User: The target is a hemerythrin-like domain-containing protein from Desulfovibrionales.

Target sequence: MRMAYLDWDERMGIGHEVIDAQHRQLVVLINDLAEAAERGAERRELGQLIRAFCDYSSEHFSTEQGLMDSRDYPEYFQQVDGHEECSTQALDFYREYINGRDVSLRDFLVFVATWFQEHTMRVDQTLRKYLKKKAASAPATP

Starting nanobody, numbered sequentially along the chain: DVQLVESGGGLVQPGGSLRLSCAASESTLSDYAIAWYRQGPGEQRELVAVIFRKGRTMYADSVKGRFTISRDNAKNMVYLLMSNLRPEDTAVYYCNRFFHRPWGQGTQVTVSS

In silico complex, binder last:
Amino acid sequence: MRMAYLDWDERMGIGHEVIDAQHRQLVVLINDLAEAAERGAERRELGQLIRAFCDYSSEHFSTEQGLMDSRDYPEYFQQVDGHEECSTQALDFYREYINGRDVSLRDFLVFVATWFQEHTMRVDQTLRKYLKKKAASAPATP
Amino acid sequence: DVQLVESGGGLVQPGGSLRLSCAASESTLSDYAIAWYRQGPGEQRELVAVIFRKGRTMYADSVKGRFTISRDNAKNMVYLLMSNLRPEDTAVYYCNRFFHRPWGQGTQVTVSS
Repeated sequence: MRMAYLDWDERMGIGHEVIDAQHRQLVVLINDLAEAAERGAERRELGQLIRAFCDYSSEHFSTEQGLMDSRDYPEYFQQVDGHEECSTQALDFYREYINGRDVSLRDFLVFVATWFQEHTMRVDQTLRKYLKKKAASAPATP
Repeated sequence: DVQLVESGGGLVQPGGSLRLSCAASESTLSDYAIAWYRQGPGEQRELVAVIFRKGRTMYADSVKGRFTISRDNAKNMVYLLMSNLRPEDTAVYYCNRFFHRPWGQGTQVTVSS
């Protein structure tokens, strides 16, 4: 089975040290799963990698949501909805996978890679602008 | 454990349109992300489009801008509207829960001049 994987693109970063490190780690996790699938890893190993993606993406979404204020970030609900969609689909896939259901790991990898590119290169660039604007509005500290 | 039935295929000229339908016999489709897949002659099955529970969509690059996936939860239906059809769209089309392997016979779409 031949699986596509992600190359880091500078547009996946937003200039926030923690978020950019988490984006790089998500690339690593997606690529680790793709590599394991291509070499025919056992179902147990693949399941652990899928769970690692679910757990880490949930942590990452919490970090991003902690940077947003629903009262002044215009894209707050749209971004939270995107996080929920990824989390729901990844957890649904994981549950079906560990229960032995006949599900497509290839389709899962296409989903998470496509979602990650859209999330980082488009959606998070709105968060980048918000954070830059918010920092410019902060009172100067003596 | 979700059984889906495809319909609406047929023979059409290049540039034409078709609407495919996906119906569940025993399950509520609004609980699931639903995908359309296709398999052309001598080709592997490929993902065409997905509609998620909250209505967001995802498309393969080859059909983006020409195909529209939609859902009508009141009728328990998912549709694939195919416009500006090309000969390379010729395939058997299948629907299923996203990630799940297609079931049944599918519905044949043939685009020929």

Reply: All structures and effects here are computed predictions, and none has been confirmed by experiment.

User: The first candidate is R101→T in the binder's CDR3, where the arginine forms a salt bridge with target D102. What happens?

Reply: The predicted effect is negative, so the starting design remains the baseline. The candidate has no reliable pose, but threonine may be too short to lie along the target loop holding D102.

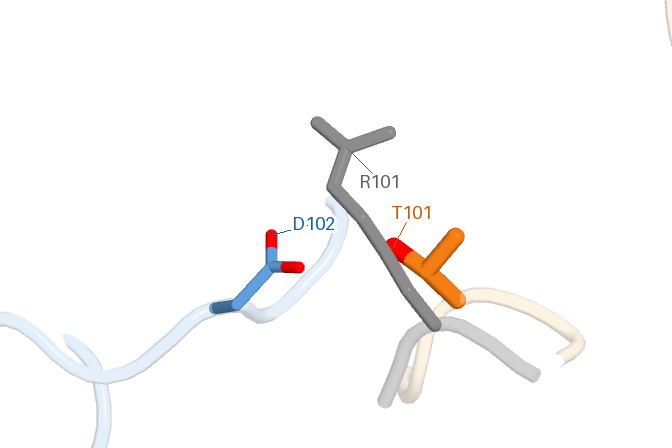
Binder edit R101→T near target D102, with the old side chain gray, the new one orange and target residues blue. Throughout, dashed lines are the polar contacts of just the one model drawn; the discussion ignores those that don't recur across predictions.

User: In CDR2, R53 forms a salt bridge with target D92. What about R53→L?

Reply: This has a positive predicted effect, and L53 enters the baseline. Leucine only grazes target Q89, so its contacts don't explain the gain. The salt bridge is evidently dispensable, perhaps because an exposed charge pair competes with water.

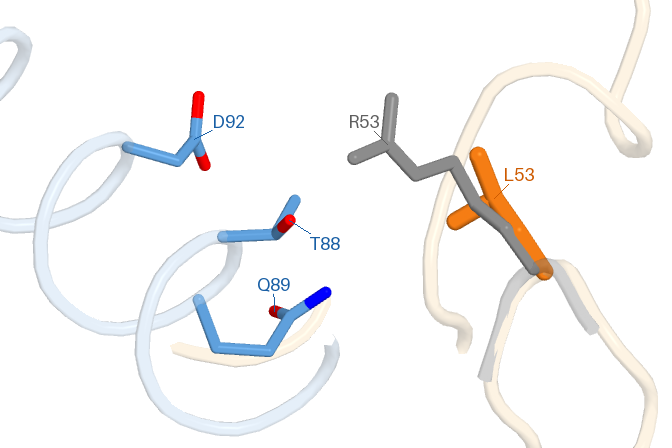
Binder edit R53→L beside target T88, Q89 and D92.

User: Next is F98→P in CDR3. The phenylalanine rests against target F111.

Reply: The predicted effect is strongly negative, and F98 stays. No trustworthy pose emerges. Proline removes the aromatic ring and constrains the backbone, either of which could unsettle the loop.

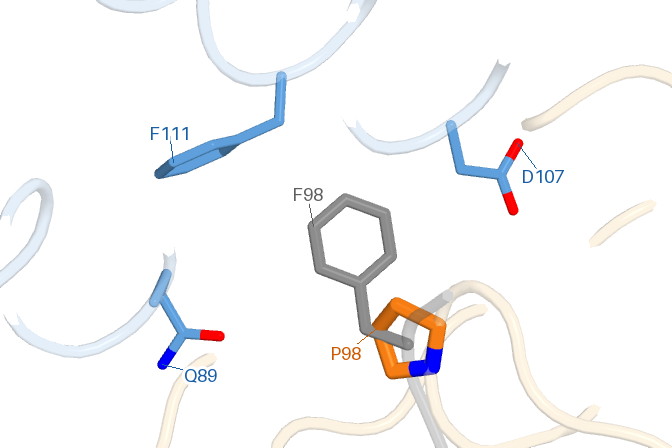
Binder edit F98→P, overlaid on the earlier pose, with target Q89, D107 and F111.

User: Suppose L53→I comes with F99→I. L53 grazes target Q89. F99, in CDR3, touches target Q89, F93, V103, D107, F108 and F111, and makes a backbone hydrogen bond with S104.

Reply: The pair has a large negative predicted effect and is dropped. I53 makes no consistent contact, while I99 keeps only target F93 and the backbone bond. The lost packing makes position 99 the likelier cause, though this candidate cannot separate the edits.

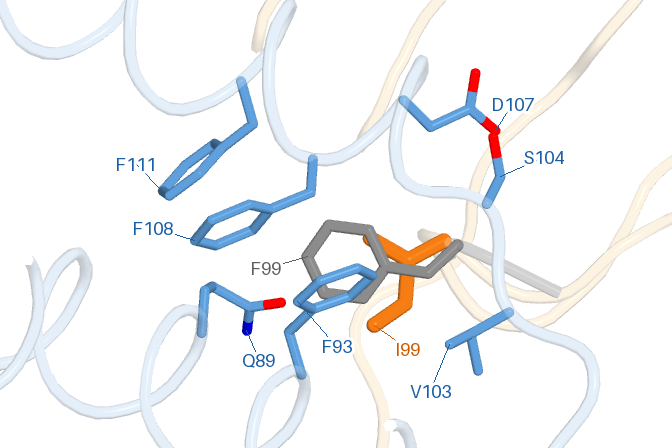
Binder edit F99→I among target Q89, F93, V103, S104, D107, F108 and F111.

User: How does F99→R fare, replacing the same ring among the target's phenylalanines?

Reply: Its predicted effect is sharply negative, leaving the baseline unchanged. The binder cannot be placed with confidence. Burying a charge in this largely nonpolar pocket is probably costly, even with target D107 nearby.

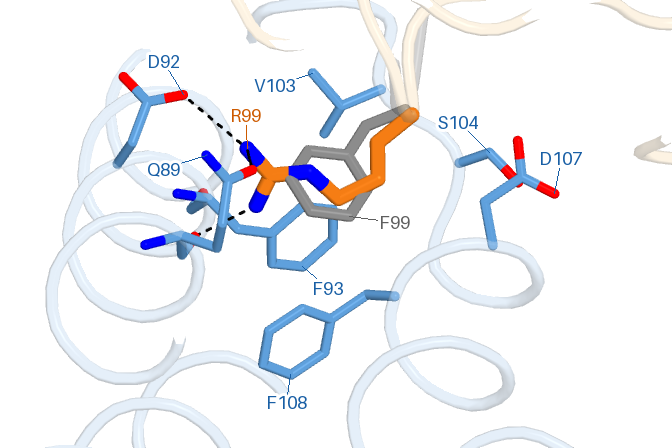
Binder edit F99→R with target Q89, D92, F93, V103, S104, D107 and F108.

User: Another candidate combines K54→N and F98→D. K54, in CDR2, forms salt bridges with target D81 and E84, and F98 lies against target F111.

Reply: Together they have a strongly negative predicted effect, and neither is kept. There is no dependable pose. Losing the lysine's charge could hurt, as could putting a carboxylate beside an aromatic ring, so the blame cannot be assigned.

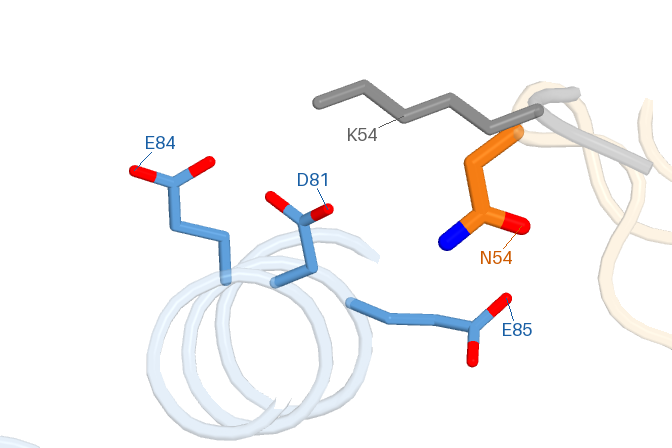
Binder edit K54→N, overlaid on the earlier pose, with target D81, E84 and E85.

User: What about F99→M, in the pocket lined by target F93, F108 and F111?

Reply: The predicted effect is neutral, so the baseline keeps F99. Methionine retains all those rings, target D107 and the S104 backbone bond, but not Q89 or V103. Binder R101 adds a backbone bond to target D102, while binder M58 leaves F111. A long, flexible, nonpolar chain seems able to stand in for the ring.

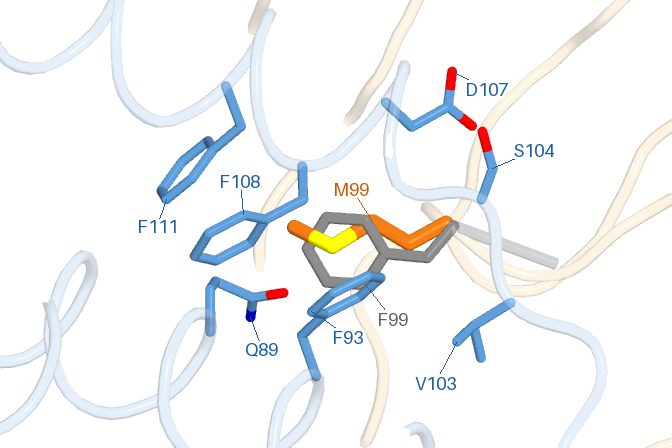
Binder edit F99→M among target Q89, F93, V103, S104, D107, F108 and F111.

User: And F99→L, with the phenylalanine starting from those same contacts?

Reply: Here the predicted effect is negative and large, and F99 again stays. Leucine holds target F93, D107, F108 and the S104 bond but misses Q89, V103 and F111. Binder R101 gains its backbone bond to D102, and binder Y37 loses a hydrogen bond to D107. Since methionine does reach F111, the shorter, branched leucine probably fills the pocket less well.

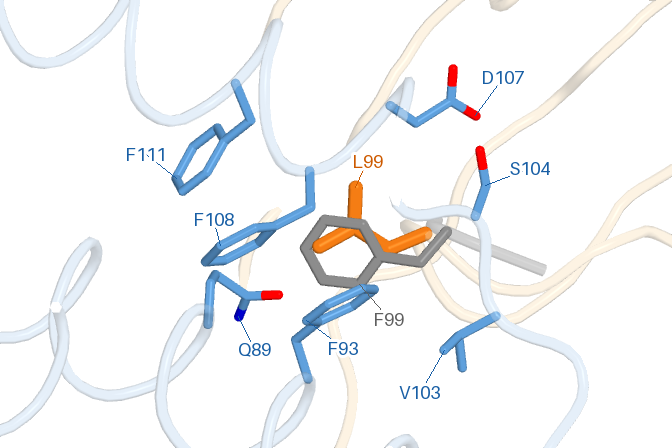
Binder edit F99→L among target Q89, F93, V103, S104, D107, F108 and F111.

User: F52, in CDR2, sits against target E85, Q89 and F111. What does F52→H do?

Reply: It has a negative predicted effect and is not carried forward. Histidine keeps the same neighbors and adds a hydrogen bond to E85, so the contacts alone don't explain the decline. A larger, less polar ring may suit the surface beside F111 better.

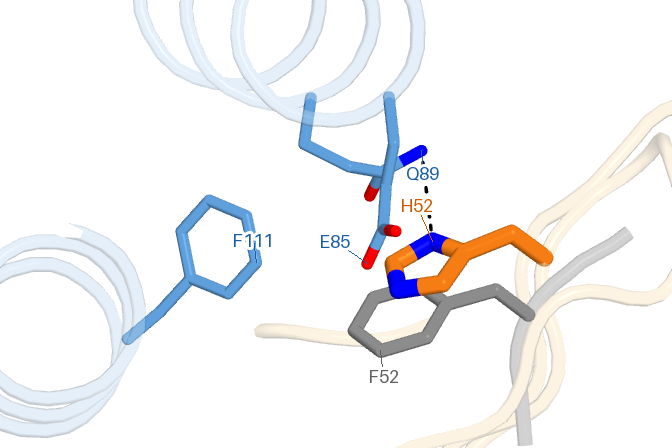
Binder edit F52→H beside target E85, Q89 and F111.

User: Now take F98→L with F99→M. F98 touches target F111, and F99 occupies the pocket around target F93, F108 and F111.

Reply: The predicted effect is positive, and both edits join the baseline. L98 touches target Q89 as well as F111, while M99 keeps the old contacts apart from V103. In the binder's framework, Q44 and R45 now engage target R106 and L47 meets V110, though Y37 loses its bond to D107. F99→M alone is neutral, so the gain likely comes from L98 or the pairing, perhaps by letting the framework settle closer.

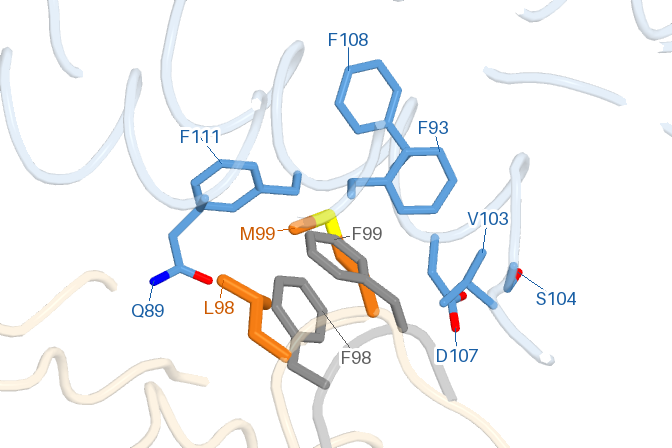
Binder edits F98→L and F99→M with target Q89, F93, V103, S104, D107, F108 and F111.

User: What if M58→I is paired with L98→M? M58, in CDR2, contacts target F111, T114 and W115, and L98 contacts target Q89 and F111.

Reply: A large negative effect is predicted, and the baseline stands. M98 keeps leucine's partners, but I58 retains only W115. Isoleucine branches close to the backbone and may fit this patch poorly, though neither edit is isolated.

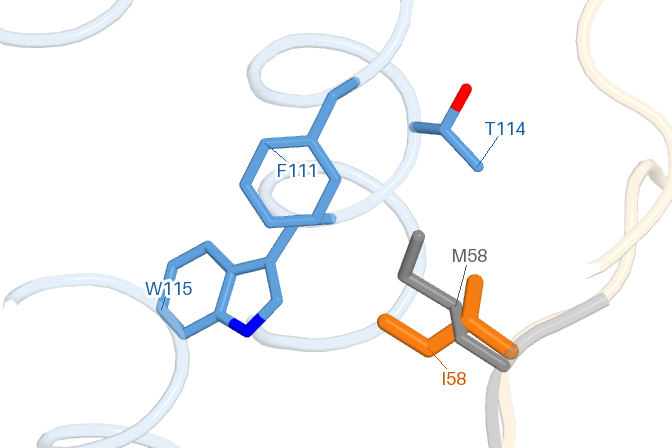
Binder edit M58→I with target F111, T114 and W115.

User: Consider L98→R, again replacing the leucine against target Q89 and F111.

Reply: The predicted effect is heavily negative, so L98 is retained. The candidate finds no convincing pose. A long, charged side chain is probably hard to accommodate against F111.

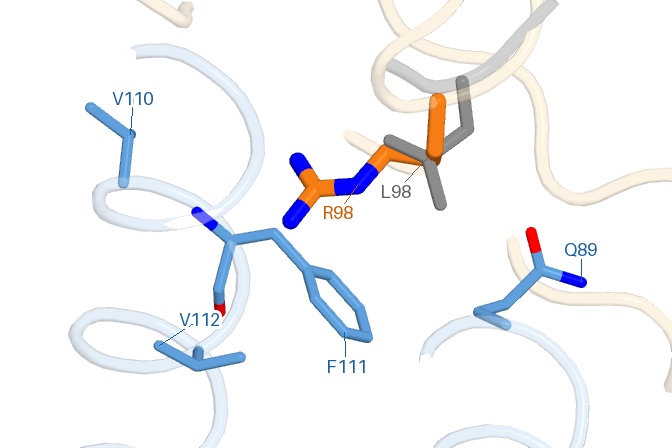
Binder edit L98→R near target Q89, V110, F111 and V112.

User: Binder R101 now lies along target D102 and S104, with its salt bridge to D102. How about R101→Y?

Reply: The predicted effect is essentially neutral, and R101 stays. Tyrosine lies across target D102, V103 and S104 and makes a backbone hydrogen bond with D102. Given the loss with threonine, covering this loop seems to matter more than carrying a charge.

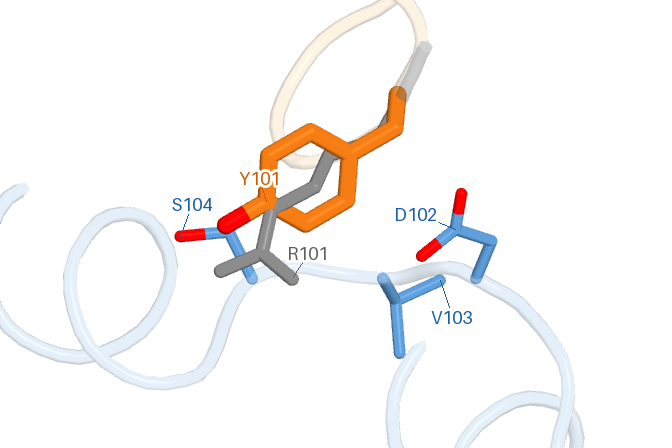
Binder edit R101→Y along target D102, V103 and S104.

User: What does M58→L do, where methionine meets target F111, T114 and W115?

Reply: Its predicted effect is positive, and L58 becomes part of the baseline. Leucine preserves those contacts and adds target E118. It branches farther from the backbone than isoleucine and is less flexible than methionine, which may give a snugger fit on this helix.

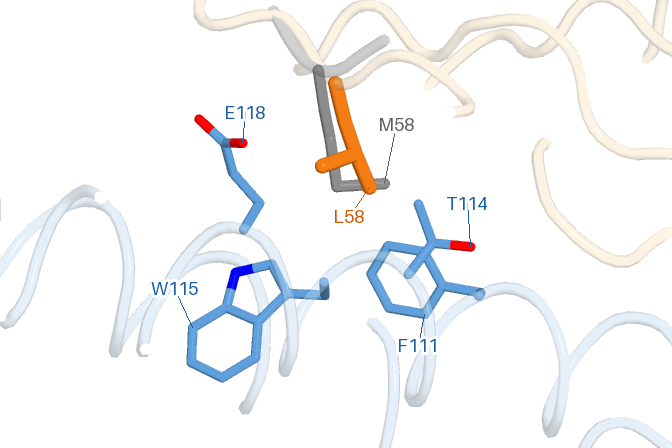
Binder edit M58→L with target F111, T114, W115 and E118.

User: And L98→P, in place of the leucine touching target Q89 and F111?

Reply: The predicted effect is negative, and the baseline keeps L98. The binder adopts a different pose, with proline against target V110 and T114. As with F98→P, the likely trouble is a constrained loop or lost packing on F111.

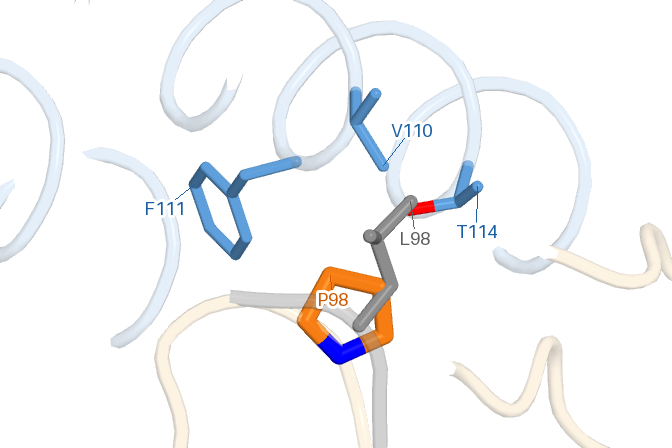
Binder edit L98→P with target V110, F111 and T114, the old binder overlaid on the new pose.

User: L58 contacts target F111, T114, W115 and E118. What happens with L58→Q?

Reply: That has a strongly negative predicted effect, so L58 stays. Glutamine only brushes T114. Binder Q44 loses target R2 and R106, and binder L47 loses V110. Salt bridges appear from binder K54 to target E84 and binder R97 to target E96, but they apparently cannot offset the lost packing. A polar amide seems ill suited to this aromatic patch.

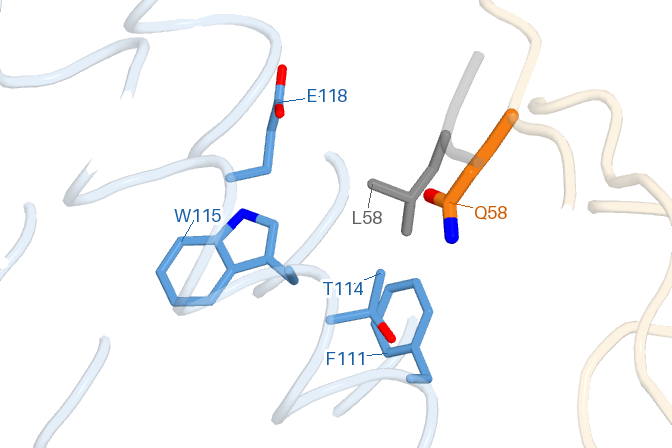
Binder edit L58→Q with target F111, T114, W115 and E118.

User: What about F52→K, replacing the ring against target E85, Q89 and F111?

Reply: The predicted effect is steeply negative, and F52 remains. No credible pose is found. Lysine could in principle pair with E85, but this result and the histidine one both suggest that nonpolar packing matters more here.

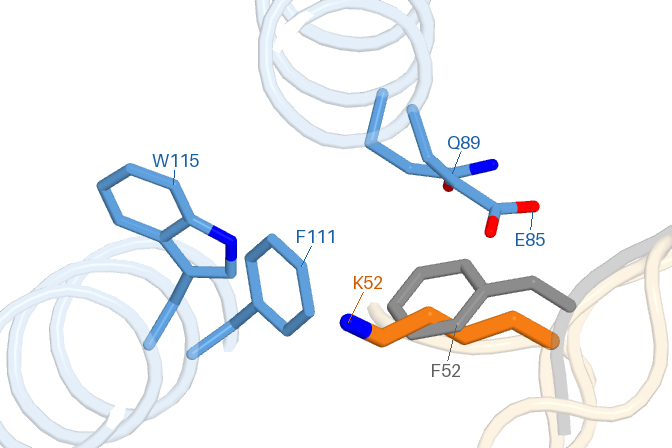
Binder edit F52→K near target E85, Q89, F111 and W115.

User: Which design is best overall, and what does this target want from a binder?

Reply: The best carries R53→L, M58→L, F98→L and F99→M. It is predicted to be far better than the start, with a confidently modelled interface.

Final sequence: DVQLVESGGGLVQPGGSLRLSCAASESTLSDYAIAWYRQGPGEQRELVAVIFLKGRTLYADSVKGRFTISRDNAKNMVYLLMSNLRPEDTAVYYCNRLMHRPWGQGTQVTVSS

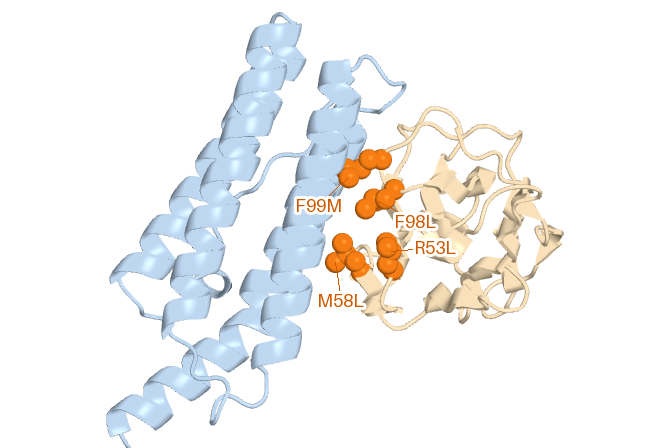
The whole final complex, with the target pale blue, the binder pale orange and side chains that differ from the start as orange spheres.

The predictions favor nonpolar side chains gathered around target F111, which binder positions 52, 58, 98 and 99 all touch. They favor phenylalanine at 52, and leucine at 58 against target T114 and W115. Position 99 does best with methionine or phenylalanine, which span target F93, F108 and F111, and 98 does best with leucine alongside M99.

At the edge, binder 101 suits a large side chain, arginine or tyrosine, along the target's D102 loop, and 53 does better with leucine than with its original salt bridge. The final model also has binder Q44, R45 and L47 against target R2, R106, D107 and V110, and salt bridges from binder R56 to target E85 and binder K64 to target E118, though no edit tests these positions.

The predictions argue against charged or polar residues in the central patch, proline at 98, leucine at 99 and a short residue such as threonine at 101. Isoleucine at 58 or 99 also looks unfavorable, but appears only in paired edits.